# Side-chain swaps in a minibinder against nucleoid-associated protein CMQ51_06475

The binder covers a largely hydrophobic, methionine-rich surface of nucleoid-associated protein CMQ51_06475, from unclassified Gammaproteobacteria. This surface spans the target's N-terminal helix, a later helix and the C-terminal tail, with charged residues along its edges. Every structure and binding verdict here comes from calculation, not experiment.

Target sequence: MKELGKMLRQAKEMQNNVKNTQKELEKTIINAESKNGFIKLEISCSHKIKSISIEDESLQDKIQLEKCFIEAFNDANKKIDKETKSKMSGVAGGILPPNFKLPF

Starting binder: SFVEEAAKGVTAAEIEEVLRELKELIDSVIRRIKEVMKNLGDPKARLELRLLRFRLRILISLYRNLKIVYERRRREEAASN

Folding the sequences together gives this model.
């Protein structure tokens, strides 16, 4: 009963872990860029865009500019997803079952 | 399994009480998810939903694994009578 009670207490603590993890992610800034680096984004893990930087070289061709934006936003989404998954272990608070598969 | 180890030497009745408490936690998370889903235009709400779904999956896994242990222990106790 002592170990099962500890498991239950940790499951109850997950509510605070969700709140703390969300606050951390809202403050976490990701630096994303197009493959050539001509477009750079600063974006939070809550998807708030903080800044956009565009190099003049990318302005020469509209199609290339559009491609670079797509690359930069896809890079941002990939990095945000990775960072969010990395911090989601804090939600569990160390009570993950040995055979539990994380959703990512 | 972690749940099987934690439940060693625990009666079926004691396990049943923990299952009830886990069910209350699950129901509470579901209620919060429903509330958050009312505002999915907000990126903060979408982030919270992702974290709540992760919490919910962990709780459901704990519940299901403990339920298996409970059913086995109940049968073992019945067979001892």
């Amino acid at each position: 009963m002592k170990e099962l009670g500890k498991m239950l207490r940790q499951a109850k603590e997950m509510q605070n872990n969700v709140k703390n993890t969300q606050k951390e992610l809202e403050k976490t800034i990701i630096n994303a860029e197009s493959k050539n680096g001509f477009i750079k984004l600063e974006i939070s893990c809550s998807h708030k865009i903080k800044s956009i930087s565009i190099e003049d070289e990318s302005l020469q061709d509209k199609i290339q500019l559009e491609k670079c934006f797509i690359e930069a936003f896809n890079d941002a989404n990939k990095k945000i997803d990775k960072e969010t998954k990395s911090k989601m272990s804090g939600v569990a608070g160390g009570i993950l079952p040995p055979n539990f598969k994380l959703p990512f | 399994s972690f749940v099987e180890e934690a439940a060693k030497g625990v009666t079926a009745a004691e396990i049943e009480e923990v299952l009830r408490e886990l069910k209350e936690l699950i129901d509470s998370v579901i209620r919060r998810i429903k509330e958050v889903m009312k505002n999915l235009g907000d990126p903060k709400a979408r982030l919270e939903l992702r974290l709540l779904r992760f919490r919910l999956r962990i709780l459901i896994s704990l519940y299901r694994n403990l339920k298996i242990v409970y059913e086995r222990r109940r049968r073992e106790e019945a067979a001892s009578n």

The 81-residue binder has three helices, and the third makes most of the contacts. Each trial makes a swap in the working design, the best binder so far, and is compared with it.

## 1. What does Leu62→Lys do in the binder's third helix?

It is predicted to impair binding severely. Leucine only grazes the target's Met7, Ala11 and Ile95. Lysine lies against Met7 and Ile95 and hydrogen-bonds to the Ile95 backbone, but this probably cannot repay the cost of placing a charge among nonpolar groups. Leu62 stays.

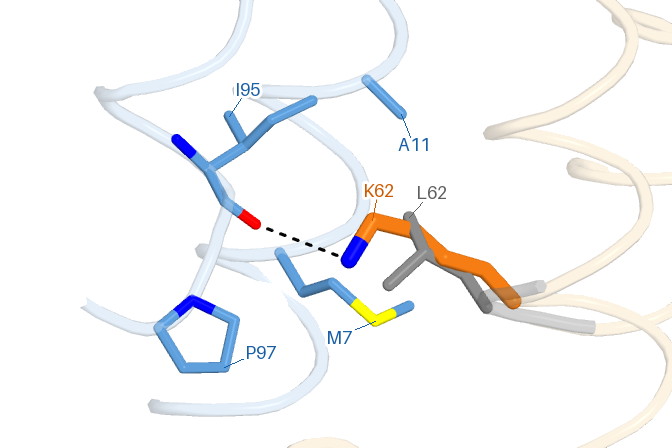
Leu62→Lys near Met7, Ala11 and Ile95, with the old side chain gray, the new one orange and target residues blue. Dashes in these pictures mark polar contacts in a single prediction; only those that persist from model to model count as bonds in the text.

## 2. How does Glu21→Phe fare in the second helix?

The calculation disfavors it. Both side chains touch the target's Leu8, but only glutamate forms a salt bridge with its Lys12. Losing that charge pair is the likely cost, and Glu21 is kept.

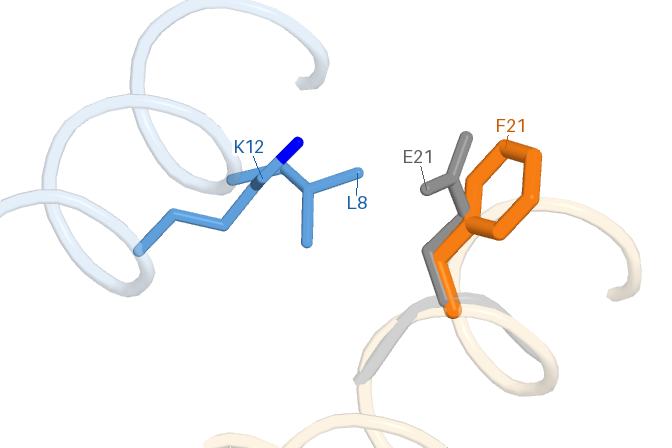
Glu21→Phe beside the target's Leu8 and Lys12.

## 3. What follows from Phe2→Tyr in the first helix?

Predicted binding is about the same. Tyrosine keeps the ring's contacts with the target's Met7 and Pro97, adds Ile95 and hydrogen-bonds to Gln10. That bond may merely replace bonds to water. Phe2 remains.

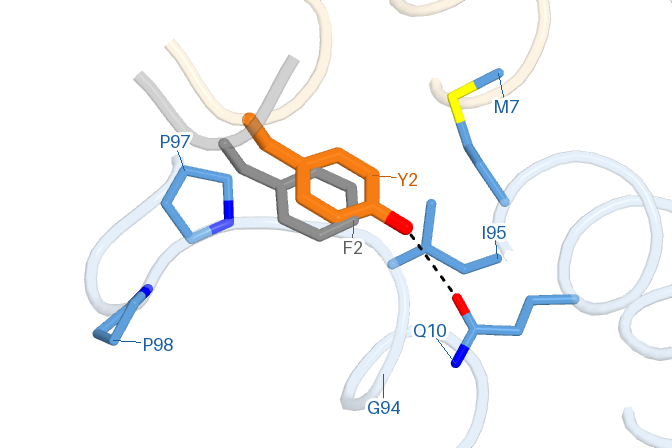
Phe2→Tyr with the target's Met7, Gln10, Ile95 and Pro97.

## 4. What about Phe54→Tyr in the third helix?

This swap is predicted to diminish binding. Phenylalanine nestles among the target's Met88, Val91, Leu102 and Pro103. Tyrosine keeps the tail contacts and adds Phe104 but loses Met88 and Val91, suggesting that its hydroxyl suits this oily pocket poorly. Phe54 stays.

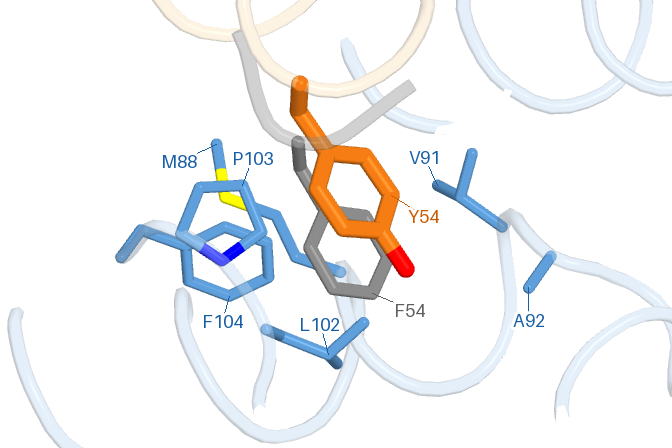
Phe54→Tyr among the target's Met88, Val91, Leu102, Pro103 and Phe104.

## 5. How does Leu66→Phe affect the interface?

The calculation strongly disfavors it. Leucine, on the third helix, meets the target's Leu4, and phenylalanine reaches Met7 as well. However, the binder's Ala6 loses Leu4, and its Val10 shifts from Met1 to Leu4. The ring may disturb the fit around the target's N-terminus. Leu66 is retained.

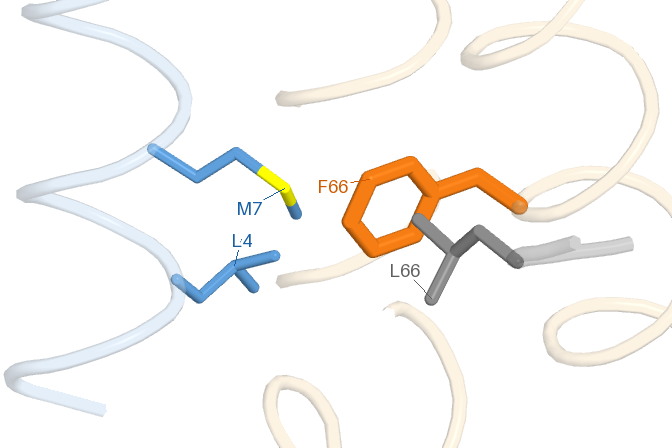
Leu66→Phe next to the target's Leu4 and Met7.

## 6. Does Leu25→Ile matter in the second helix?

The prediction hardly changes. Leucine touches the target's Ala11 and Lys12, while isoleucine touches only Lys12. The binder's Leu59 picks up Ala11, which may compensate. The working design keeps Leu25.

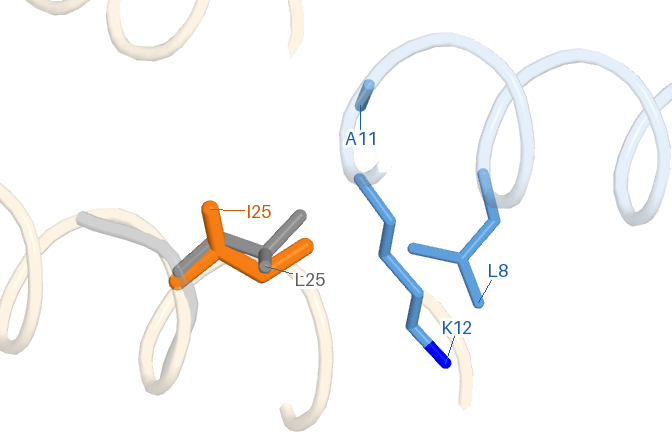
Leu25→Ile near the target's Ala11 and Lys12.

## 7. What happens with Leu62→Val?

It is predicted to improve binding. Where leucine only brushes its target neighbors, valine rests firmly against Met7. The binder's Leu59 also moves from Met14 to Ala11, and its Val10 gains Leu4. A compact nonpolar side chain seems to let the helices settle together. Val62 enters the working design.

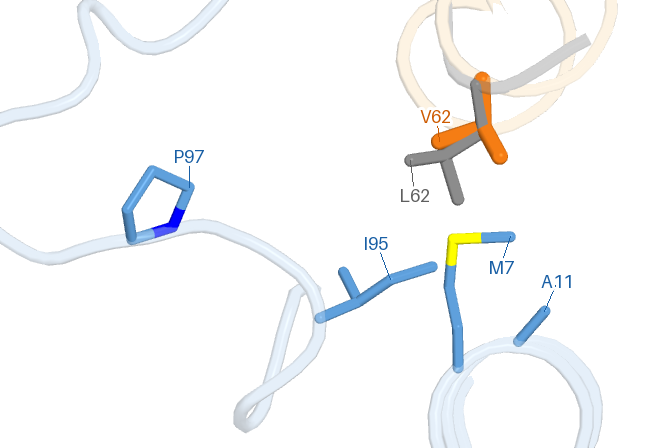
Leu62→Val with the target's Met7, Ala11 and Ile95.

## 8. And with Val62→Ala?

Here the swap is predicted to diminish binding sharply. Valine's contact with the target's Met7 disappears, and alanine finds no lasting partner. Taken together, the variants suggest that this site needs a nonpolar group long enough to reach Met7, yet more compact than leucine. Val62 stays.

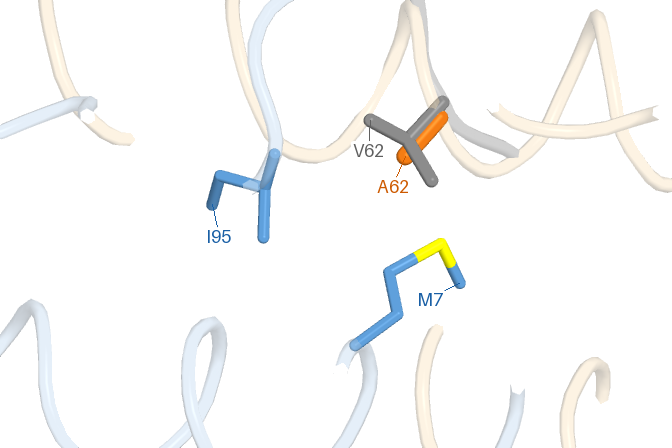
Val62→Ala near the target's Met7 and Ile95.

## 9. What does Ser61→Met do next door?

The calculation favors it. Serine has no persistent contact with the target, whereas methionine reaches Phe100 in the tail. Its flexible, sulfur-containing chain suits an aromatic ring, and the added nonpolar contact probably explains the gain. Met61 is carried forward.

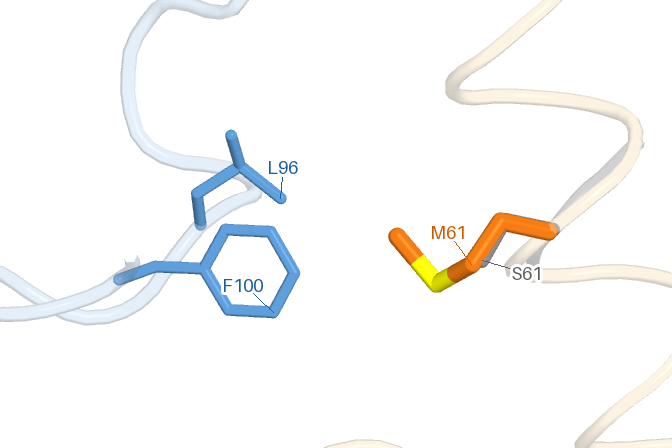
Ser61→Met with the target's Leu96 and Phe100.

## 10. How does Lys44→Thr fare early in the third helix?

Predicted binding is essentially unchanged. Threonine gives up lysine's contact with the target's Glu26, but the hydrogen bond to Gln22 survives because it uses the binder's backbone. The side chain appears to contribute little. Lys44 remains.

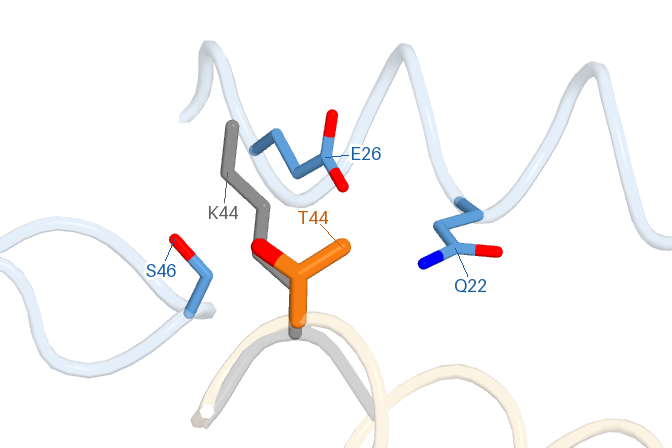
Lys44→Thr beside the target's Gln22 and Glu26.

## 11. What comes of Ser80→Ala near the binder's C-terminus?

The calculation is indifferent to it. Neither residue engages the target, so removing the hydroxyl has little bearing on the interface. Ser80 is kept.

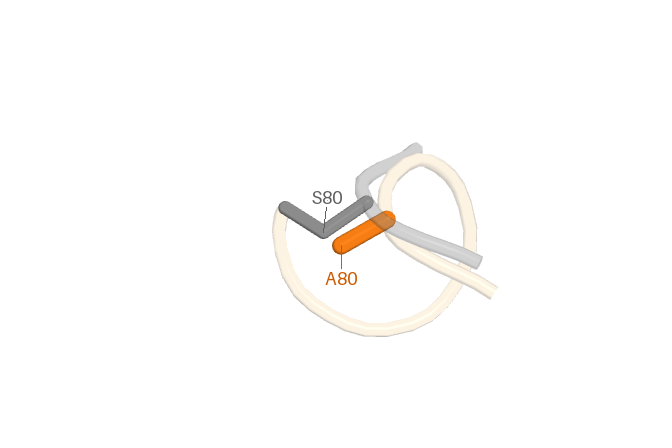
Ser80→Ala, with no target residue close enough to be drawn.

## 12. What is the effect of Leu59→Pro midway along the third helix?

It is predicted to impair binding greatly. Leucine touches the target's Ala11, and proline loses that contact. Proline also lacks the backbone NH that a helix needs, so it may distort this one. Consistent with that, the binder's Leu47 and Glu48 lose the target's Ser46 and Gln22, respectively. Leu59 stays.

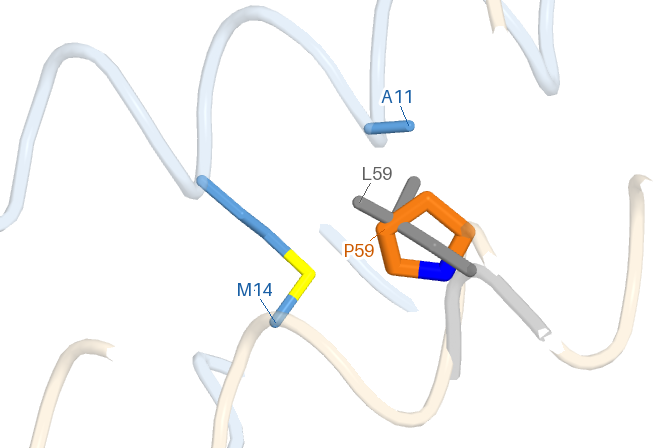
Leu59→Pro near the target's Ala11 and Met14.

## 13. How does Arg55→Trp play out, a turn earlier?

The swap is disfavored by the calculation. Arginine lies along the target's Met14, Gln15 and Val18. Tryptophan trades Gln15 for Asn17, Val91 and Ile95, while the binder's Leu51 and Phe54 both lose Val91. The bulky ring may be taking space its neighbors use better. Arg55 is retained.

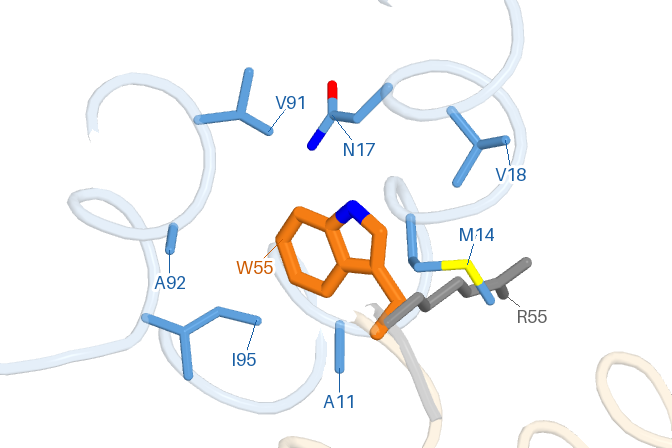
Arg55→Trp among the target's Met14, Asn17, Val18, Val91 and Ile95.

## 14. What does Pro43→Gly do at the start of the third helix?

It is predicted to boost binding. Both residues only skim the target's Ser46 and His47, so local contacts do not explain the result. Glycine's flexibility might let the helix reseat, as the binder's Ile58 gains Ile95 and its Val10 gains Leu4. Gly43 joins the working design.

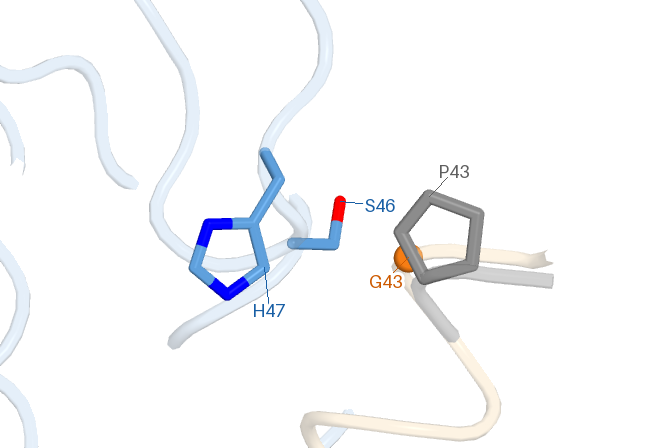
Pro43→Gly beside the target's Ser46 and His47.

## 15. How does Arg50→Thr fare further along that helix?

The calculation disfavors it heavily. Arginine forms a salt bridge with the target's Asp81 and lies against Thr84 and Met88, although the like-charged Lys85 is close. Short, neutral threonine manages only a faint touch on Thr84. Arginine's reach and charge pairing apparently outweigh any repulsion, and Arg50 stays.

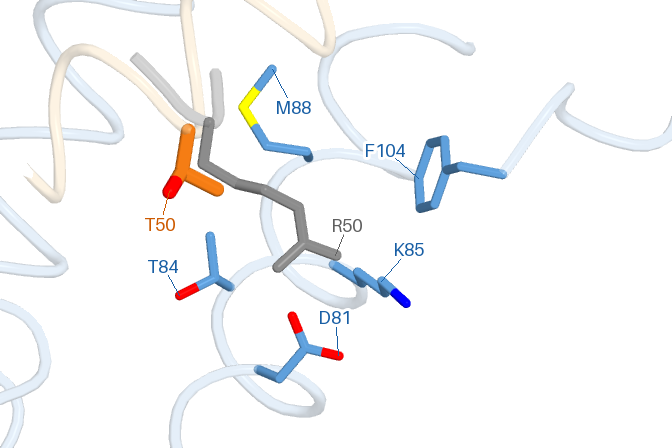
Arg50→Thr with the target's Asp81, Thr84, Lys85 and Met88.

## 16. What results from Arg57→Trp, facing the target's tail?

Predicted binding stays about level. Arginine touches the target's Pro103 and hydrogen-bonds to its backbone. Tryptophan loses the bond, keeps the contact and adds Phe100, in what looks like an even trade. Arg57 remains.

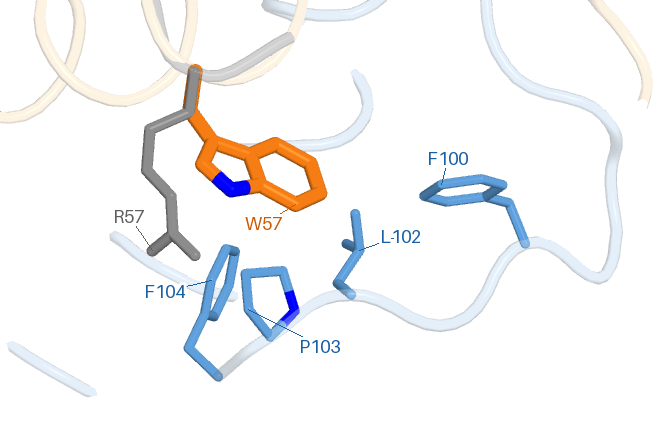
Arg57→Trp near the target's Phe100 and Pro103.

## 17. What about Ile58→Trp, in the middle of the interface?

This swap is predicted to impair binding markedly. Isoleucine fits among the target's Met14, Ala92, Ile95 and Leu96. Tryptophan exchanges Ala92 for Ala11, while the binder's Phe2 loses Leu96 and its Arg50 loses Met88. The ring is probably too large for the pocket. Ile58 is kept.

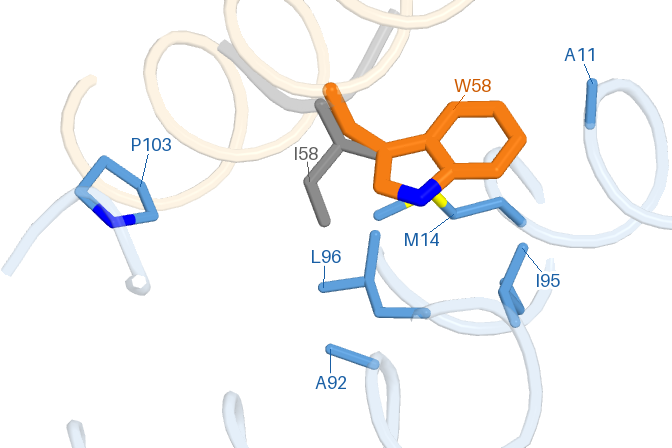
Ile58→Trp among the target's Ala11, Met14, Ala92, Ile95 and Leu96.

## 18. And Ile58→Asn?

It is predicted to diminish binding steeply. Asparagine loses the target's Ile95 and makes only glancing contact with Met14, Ala92 and Leu96. A polar amide likely fills this nonpolar pocket poorly. Alongside tryptophan, it suggests that both size and hydrophobicity matter here. Ile58 stays.

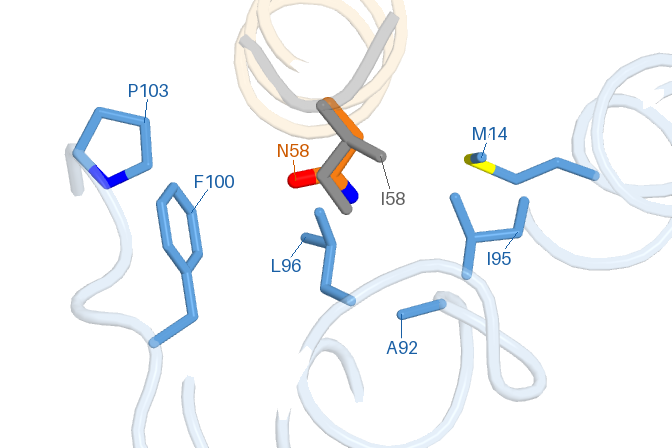
Ile58→Asn with the target's Met14, Ala92, Ile95 and Leu96.

## The resulting design

The best design overall carries Pro43→Gly/Ser61→Met/Leu62→Val. The calculation favors it over the starting binder by a wide margin and models its interface with confidence.

Final binder: SFVEEAAKGVTAAEIEEVLRELKELIDSVIRRIKEVMKNLGDGKARLELRLLRFRLRILIMVYRNLKIVYERRRREEAASN

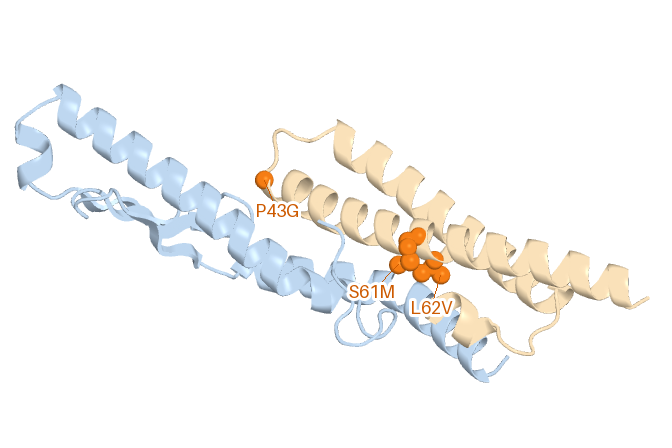
The whole final complex, with the target pale blue, the binder pale orange and side chains that differ from the start as orange spheres.

## What this target wants from a binder

The predictions favor an intact third helix with well-fitted nonpolar side chains. On the binder, that means phenylalanine at 54 against the target's Met88 and Val91, isoleucine at 58 between Met14 and Leu96, methionine at 61 reaching Phe100, valine at 62 against Met7, and leucines at 59 and 66 against Ala11 and Leu4.

Around this core, they favor salt bridges from the binder's Glu21 and Arg50 to the target's Lys12 and Asp81, along with arginine at 55 and glycine at 43. Binder positions 2, 25, 44, 57 and 80 tolerate the swaps tried.

The predictions argue against breaking those salt bridges, adding polar groups at 54, 58 or 62, placing bulky rings at 55, 58 or 66, trimming 62 to alanine, or putting proline at 59. Extra contacts seem to help only when the surrounding fit survives.